# Editing a minibinder against an Anaerotignum S1C protease

A methionine on a strand of the target, an S1C family serine protease from Anaerotignum, lay at the center of the site. A 90-residue minibinder met it with both a helix and a short strand.

Target sequence: VAQDLLEDGTVTTPYIGIMGTSITSENVSLYKLPVGALIVEVTEGGPAAQAGIQAGDIITEFNGKTVMDMDSLSELVKETEIGQTVSVHIIRNGEKGMDLQLTIQDKNA

Starting binder: MSEEIKEKVKELVSIIEAIESGVPDPTSVLPILVAAYAIVKAVAEVDEEIAKLLKEISGDDDDDENTKEIDIDKLIELLKELRKKLLEGE

Predicted complex (target, then binder):
């Protein structure tokens, strides 16, 4: 039976379907970019794409918690459950941020 | 590799170098970084050497990560190496 694992009977990997890079003041300090995770690619049909996240967006909050880099984003995603809908705060085109709703999928589904 | 891709690589590196030298640039750096990744990925589809380098800098040392990451500085270095390769070989 599947109860040998922590979550359910299978190995699941919560994911949001993005390729990103960490924005720190060290790399782009002259332009005062927001600290966060810059999205450079969104998996077509994945959770981020369905939520309306696009390349060029900077994720600054995920599930009510601050995103400072890709490592912190990855850790927050690991804390979610498959099928959970979370709020994601992004900055797009240097404008005021917006909140999007993202539903977590299994990377292996 | 098409001449259009070669020209885009040269253009992007020139813009990045201007930013690094402190020249004021009214253009956001974000579109430049997104474009840099897109062009390197496109080249990687037809150049195995670039594909290997891209894989090495994109955090594939842990394929089980729920997000993929690429380092800004390494992406810029790869783009500069690509320009150098294109100018020297073609």
């Amino acid at each position: 039976v599947a109860q040998d694992l922590l979550e359910d009977g299978t190995v699941t990997t919560p994911y949001i379907g993005i390729m990103g890079t960490s924005i720190t003041s060290e790399n782009v300090s002259l332009y005062k970019l927001p600290v966060g995770a810059l999205i450079v690619e969104v998996t077509e049909g994945g959770p981020a794409a369905q939520a309306g996240i696009q390349a060029g967006d900077i994720i600054t909050e995920f599930n009510g918690k601050t995103v400072m880099d890709m490592d912190s984003l990855s850790e927050l995603v690991k804390e979610t459950e498959i099928g959970q809908t979370v709020s994601v705060h992004i900055i797009r085109n240097g404008e005021k941020g917006m909140d999007l709703q993202l539903t977590i999928q299994d990377k292996n589904a | 590799m098409s001449e259009e891709i070669k020209e885009k690589v040269k253009e992007l590196v020139s813009i990045i170098e201007a930013i690094e030298s402190g020249v004021p640039d009214p253009t956001s750096v974000l579109p430049i970084l997104v474009a840099a990744y897109a062009i390197v990925k496109a080249v990687a589809e037809v150049d195995e050497e670039i594909a290997k380098l891209l894989k090495e800098i994109s955090g594939d040392d842990d394929d089980d990560e729920n997000t993929k990451e690429i380092d800004i500085d390494k992406l810029i270095e790869l783009l500069k190496e690509l320009r150098k390769k294109l100018l020297e070989g073609e």

All structures, and all verdicts on whether an edit strengthened, weakened or maintained binding, came from computation rather than measurement. Each candidate was an edited copy of the parent sequence, the best binder up to that point, and its edits were kept only where stated.

## The paired strand and its flanks

E69H/D71T changed the binder's strand and the adjoining loop. Glu69 had hydrogen-bonded to target Ser22 and touched Met70, close to the like-charged target Asp71, while the binder's own Asp71 grazed target Thr21. Computed binding stayed about level. His69 kept only the Met70 contact, so relief from repulsion may have offset the lost bond.

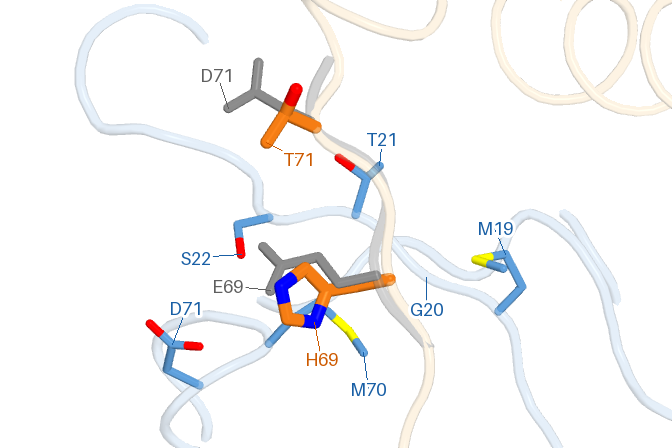
E69H/D71T, with old side chains in gray, new ones in orange, and target residues including Thr21, Ser22, Met70 and Asp71 in blue. The close-ups each come from a single predicted structure, whose polar contacts are dashed; only those that persist from model to model count as bonds in the text.

L30A shortened a side chain on the binder's second helix that had rested against target Leu33, Leu38 and Ile58. The edit was predicted to strengthen binding and entered the parent sequence. Ala30 touched only Leu38, which suggested that leucine had been crowding this hydrophobic patch.

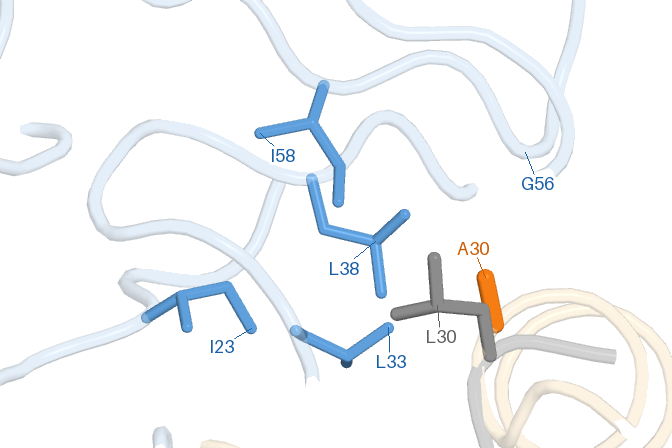
L30A beside target Leu33, Leu38 and Ile58.

K68H replaced a strand lysine that lay against target Met19 and formed backbone hydrogen bonds with Ile18 and Gly20. Predicted binding hardly moved. Histidine preserved these contacts, probably because they depended largely on the main chain, although binder Asp63 lost its bond to target Lys107.

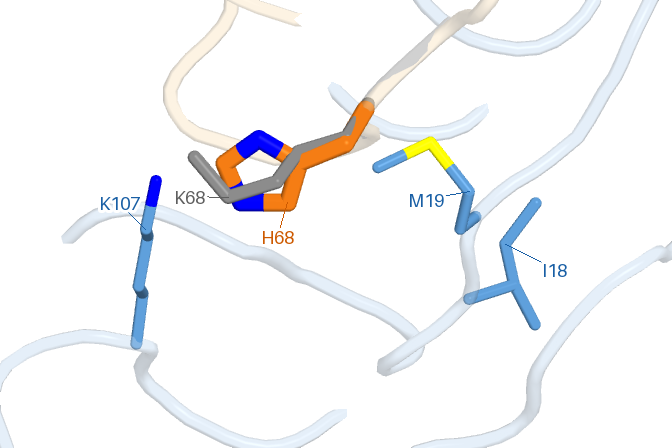
K68H with target Ile18, Met19 and Lys107.

T67W/I76Y enlarged loop residue Thr67, which had touched target Ile16 and Ile18, and fourth-helix Ile76, which skimmed target Tyr31. Computed binding went down sharply. Trp67 additionally reached target Met70, Leu73, Ser74 and Val77, but Tyr76 found no stable partner and binder Asn66 lost its bonds to Ser74. The bulky indole may have displaced the loop.

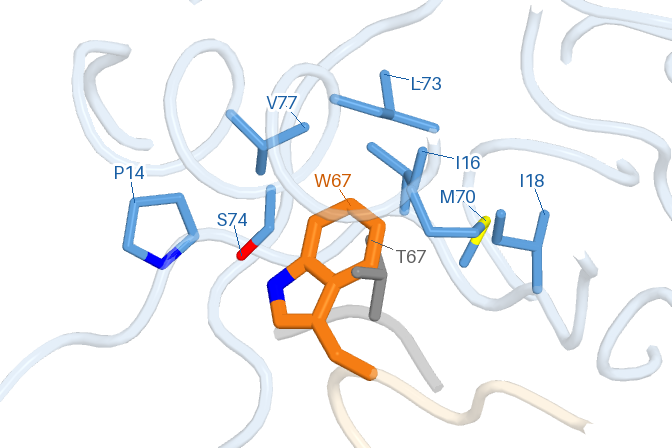
T67W among target Ile16, Ile18, Met70, Leu73, Ser74 and Val77.

K52R/E69P/I70V combined a third-helix position outside the interface with two strand positions: Glu69, beside target Ser22 and Met70, and Ile70, which touched target Met19 and bonded through its backbone to Gly20 and Thr21. The combination was computed to be unfavorable. Val70 retained its contacts, whereas Pro69 lost the Ser22 bond. Proline, which suits strands poorly, was a plausible cause.

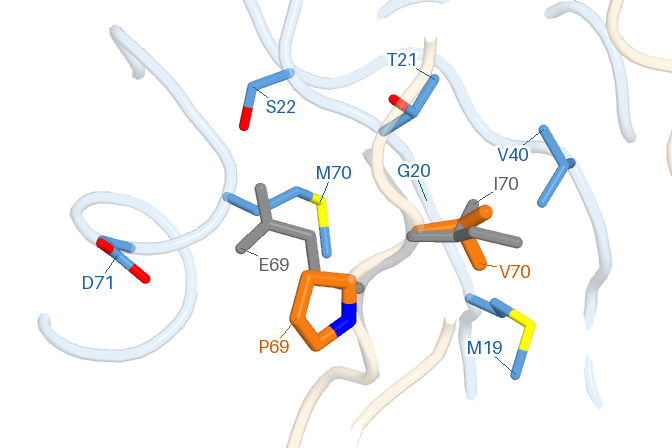
E69P and I70V along target Met19, Gly20, Thr21, Ser22 and Met70.

L33F put a ring on the binder's second helix where leucine had contacted target Leu38. The candidate was predicted to bind about as well as before. Phe33 also reached target Tyr31 and Leu33, but binder Ile72 lost contact with Tyr31, perhaps cancelling the gain.

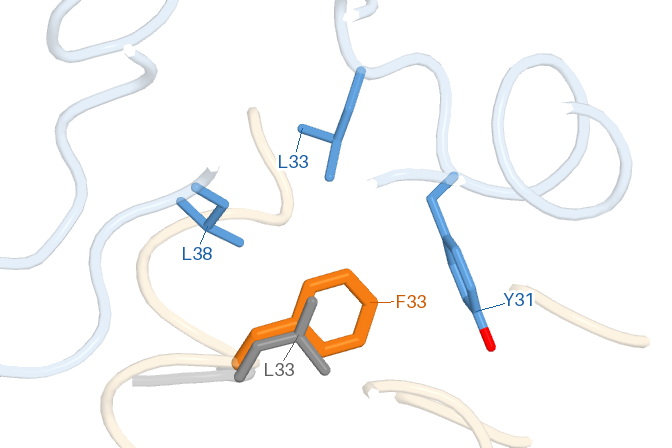
L33F facing target Tyr31, Leu33 and Leu38.

## The loop and the helical face

N66G/T67V/E69K spanned the binder's loop and strand. Asn66 had bonded to target Ser74 and touched Tyr15 and Val77, Thr67 had met target Ile16 and Ile18, and Glu69 had sat near target Asp71. Computed binding went up, and all three edits were carried forward.

Gly66 formed a backbone bond with target Ile16, Val67 extended its packing to target Met70, Leu73 and Ser74, and Lys69 made a salt bridge with target Asp71. A flexible backbone, better hydrophobic fit and complementary charge could each have contributed.

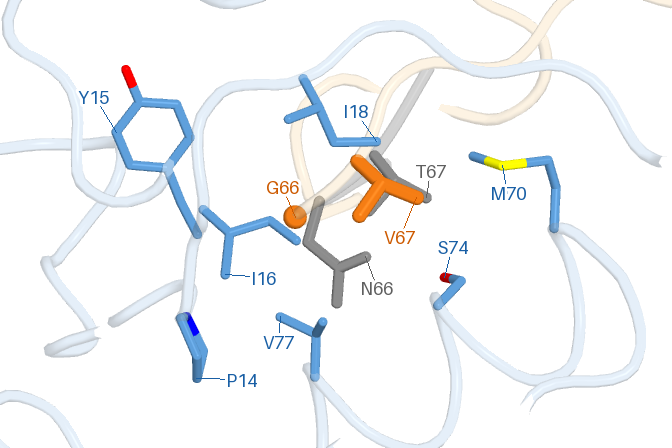
N66G and T67V near target Tyr15, Ile16, Ile18, Met70 and Ser74.

E20D/V34L/Y37A altered first-helix Glu20, which brushed target Leu30, and two second-helix residues. Val34 had touched target Ala55, while Tyr37 had covered target Met19, Val40 and Glu41 and hydrogen-bonded to that glutamate. The edits were predicted to diminish binding greatly. No reliable arrangement of the complex emerged, so loss of the ring and crowding by Leu34 remained conjectures.

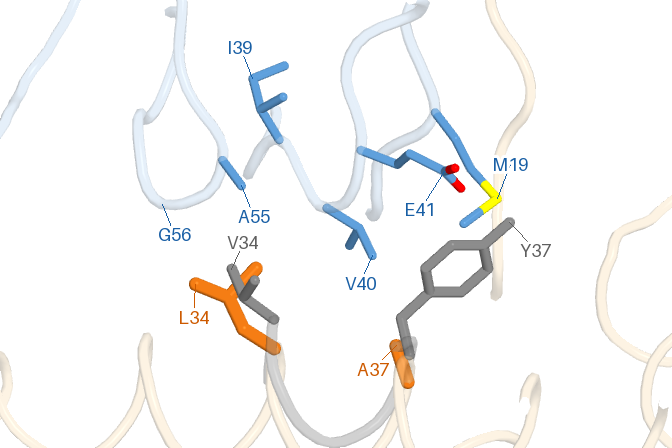
V34L and Y37A with target Met19, Val40, Glu41 and Ala55.

Y37F removed only the hydroxyl through which the binder's tyrosine had bonded to target Glu41. This candidate was predicted to bind more weakly. Phe37 still covered the same residues, pointing to a role for the hydroxyl, though binder Glu65 also lost its bond to target Lys107.

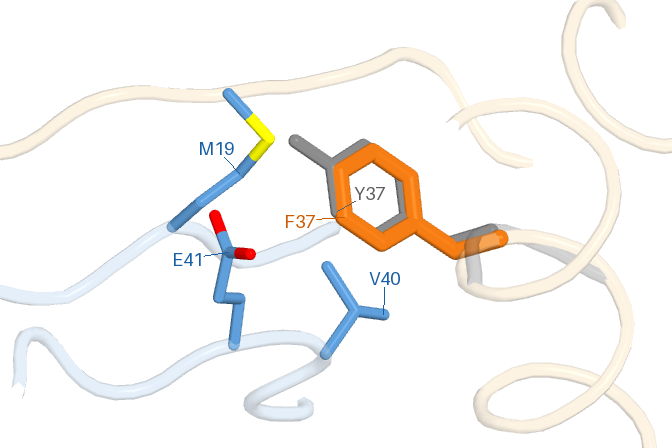
Y37F against target Met19, Val40 and Glu41.

E65V/I72V changed loop residue Glu65, which had a salt bridge to target Lys78 and bonds to Ser74 and Lys107, and fourth-helix Ile72, which touched target Thr21 and Tyr31. Computed binding went down. Val72 kept its partners, while Val65 packed against target Pro14, Ser74, Val77 and Lys78 and took over the Ile16 backbone bond from binder Gly66. The new packing apparently did not repay the lost polar interactions.

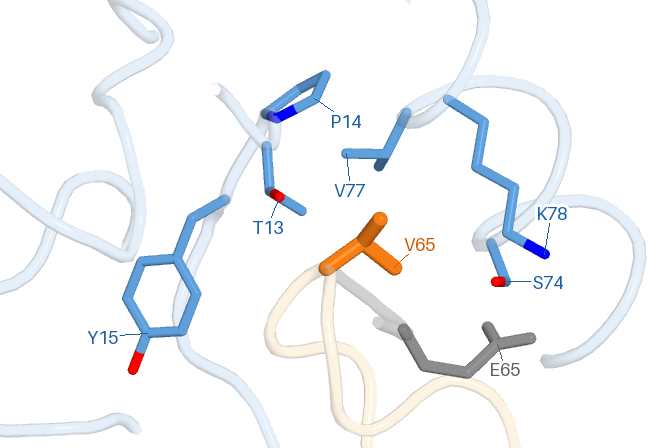
E65V beside target Pro14, Ser74, Val77 and Lys78.

I72E introduced a charge where the binder's isoleucine had lain against target Thr21 and Tyr31. It was computed to be strongly unfavorable. Glu72 gained hydrogen bonds to target Asn27 and Tyr31 but stopped packing against Thr21, and binder Ile76 lost Tyr31. Those bonds probably could not cover the cost of stripping water from a carboxylate.

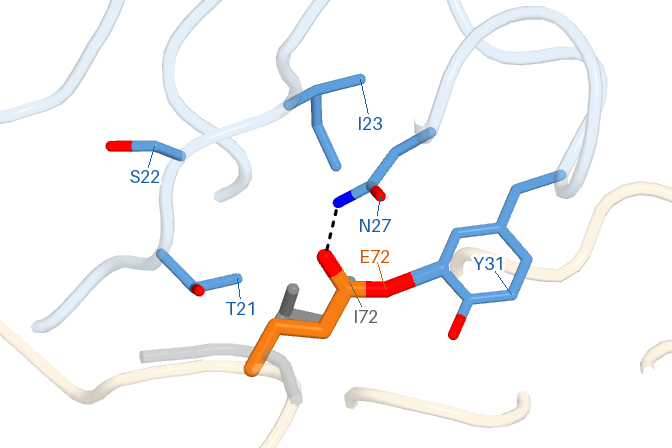
I72E among target Thr21, Asn27 and Tyr31.

G66M/I76L replaced the loop glycine bonded to target Ile16 and a helical isoleucine touching target Tyr31. The pair was computed to be roughly neutral. Leu76 kept its contact, and Met66 exchanged the backbone bond for packing with target Pro14, Val77 and Lys78, seemingly an even trade.

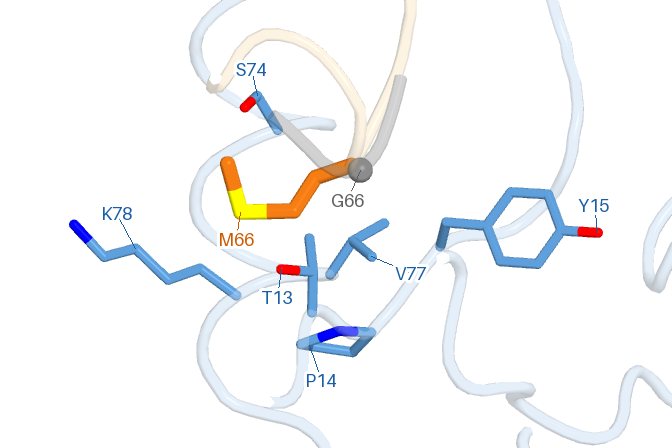
G66M near target Pro14, Val77 and Lys78.

In A30K/S58D/K69F, Ala30 had touched target Leu33, third-helix Ser58 had grazed target Met19, and Lys69 had paired with target Asp71. Predicted binding fell steeply. The binder could not be placed with confidence. A long, charged side chain at the hydrophobic patch and removal of the salt bridge were both possible causes.

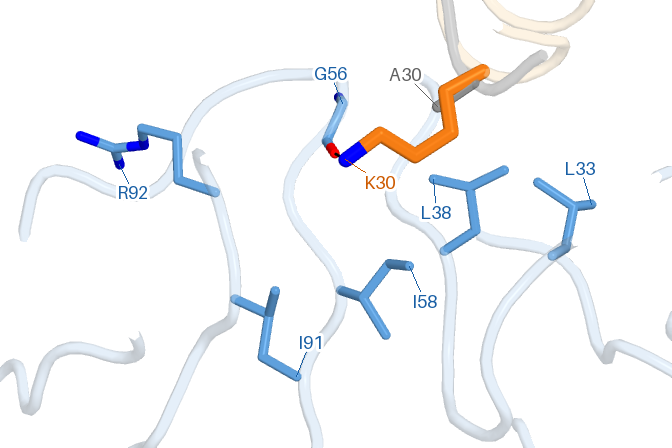
A30K with target Leu33, Leu38 and Ile58.

## Around target Met19 and Tyr31

I70V/I72L changed the binder's strand residue on target Met19 and its helical residue on target Thr21 and Tyr31. The edits were predicted to boost binding, and both joined the parent sequence. Val70 and Leu72 kept the same partners. Elsewhere, binder Leu33 gained target Tyr31 as binder Ile76 lost it, and binder Asp62 bonded to target Lys107. Binder Tyr37 lost its hydrogen bond to Glu41, so that bond appeared dispensable here. The contacts did not clearly explain the gain.

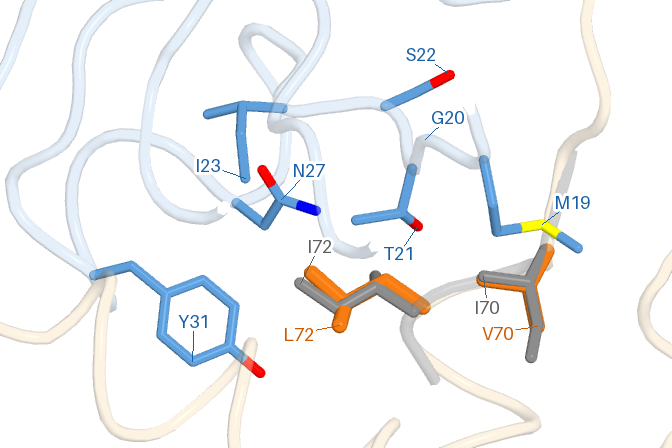
I70V/I72L beside target Met19, Gly20, Thr21 and Tyr31.

I19L/T27A/K68H edited first-helix Ile19, which skimmed target Leu30 and Tyr31, loop Thr27, which had no lasting contact, and Lys68, on target Met19. Together they were predicted to weaken binding. Contacts at these positions were unchanged, but binder Gly66 shifted its bonding from target Ile16 to Gly17 and Ile18. Binder Glu65 and Val67 also lost target Lys107 and Met70, respectively, suggesting a less well-seated loop.

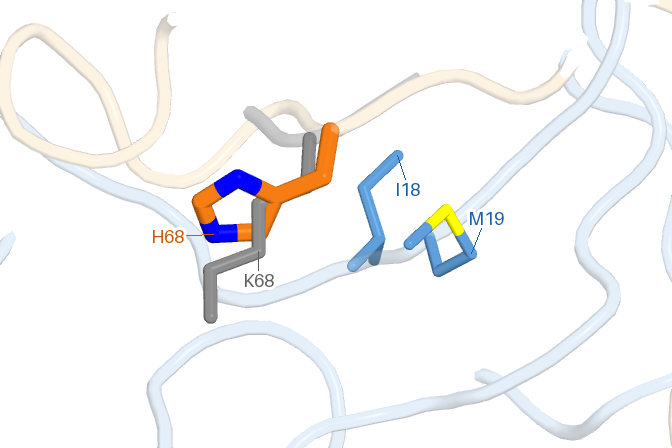
K68H next to target Ile18 and Met19.

I19Y/E20Q/E65T changed two first-helix residues at the fringe of target Leu30, along with the glutamate paired with target Lys78. The candidate was predicted to bind more weakly. Tyr19 and Gln20 both engaged target Tyr31, while Thr65 took over the Ile16 backbone bond and gave up the salt bridge. The resemblance to E65V implicated position 65, without isolating it.

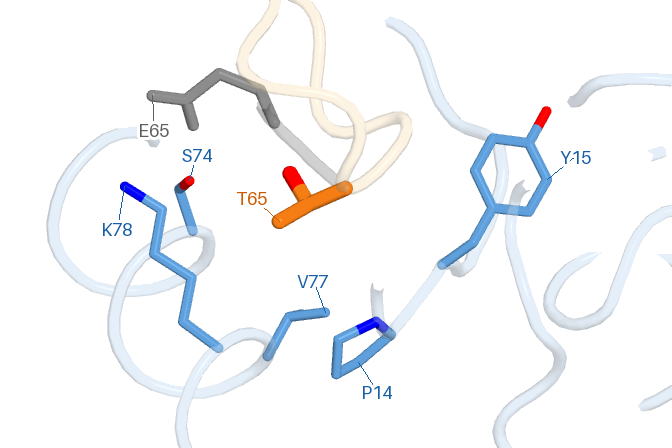
E65T near target Ser74, Val77 and Lys78.

V34A/Y37F/K68H altered Val34, on target Ala55, and the tyrosine and lysine that shared target Met19. Computed binding went down a long way. All three positions kept their partners, but binder Ala30 moved from target Leu33 to Ile58, and binder Leu33 lost target Tyr31. The second helix may have settled differently.

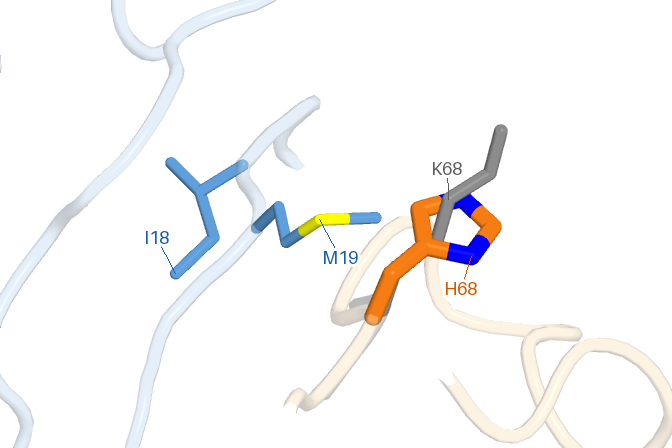
K68H alongside target Ile18 and Met19.

I19L/K68H again edited the isoleucine near target Leu30 and Tyr31 and the lysine on target Met19, this time leaving binder Thr27 intact. The pair was computed to be highly unfavorable. Leu19 brushed only Leu30, His68 held its contacts, and the binder's loop lost its bonds to target Lys107 and its Val67 contact with Met70. Loop disturbance was again plausible, but K68H alone had been neutral on an earlier parent sequence, so blame remained uncertain.

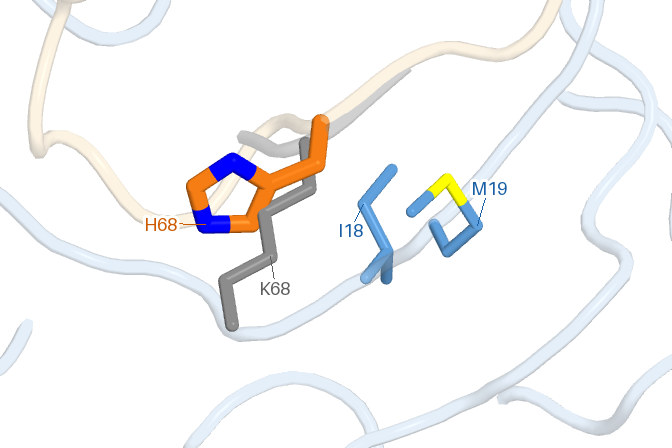
K68H with target Ile18 and Met19.

V29S made a second-helix position polar where valine had leaned on target Tyr31. Computed binding was essentially unchanged. Ser29 touched target Tyr31 and Leu33 and bonded to the Tyr31 backbone, perhaps compensating for its smaller hydrophobic surface.

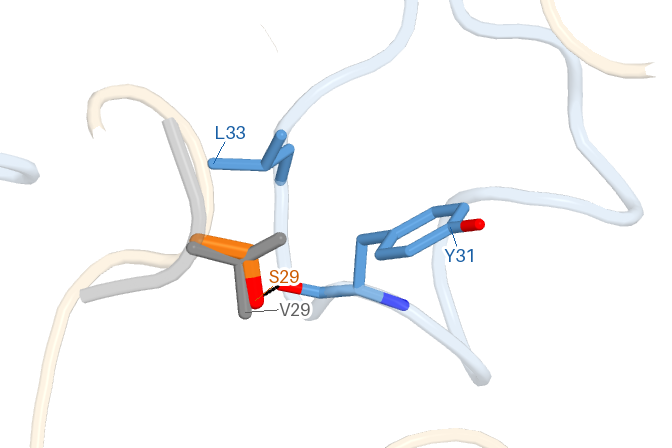
V29S beside target Tyr31 and Leu33.

## The whole interface

The best design carried L30A/N66G/T67V/E69K/I70V/I72L. It was predicted to bind far more tightly than the starting binder, through a confidently modelled interface.

Final binder: MSEEIKEKVKELVSIIEAIESGVPDPTSVAPILVAAYAIVKAVAEVDEEIAKLLKEISGDDDDDEGVKKVDLDKLIELLKELRKKLLEGE

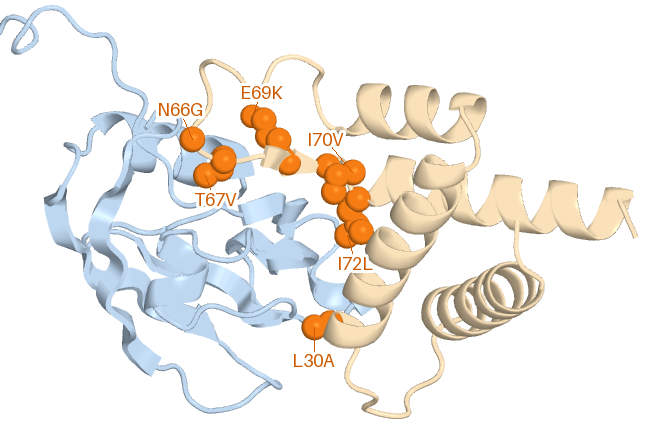
The final complex, with the target in pale blue, the binder in pale orange and side chains that differ from the start as orange spheres.

The predictions favored a binder strand whose backbone, at positions 68 and 70, paired with target Ile18, Gly20 and Thr21. Around it, they favored an acidic residue at 65 facing target Lys78, a compact hydrophobic residue at 67, a basic residue at 69 facing target Asp71, and aliphatic residues at 70 and 72. Most of these preferences rested on combined edits. On the binder's second helix, they favored a small residue at 30 and tyrosine at 37 over target Met19, while the unedited Lys41 supplied a salt bridge to target Glu41.

Binder positions 29, 33 and 66 tolerated some variation. The clearest things to avoid were a negative charge at 72 and removal of the hydroxyl at 37. Tryptophan at 67, proline at 69, lysine at 30, uncharged residues at 65 and the I19L/K68H pair also appeared only in candidates predicted to bind more weakly.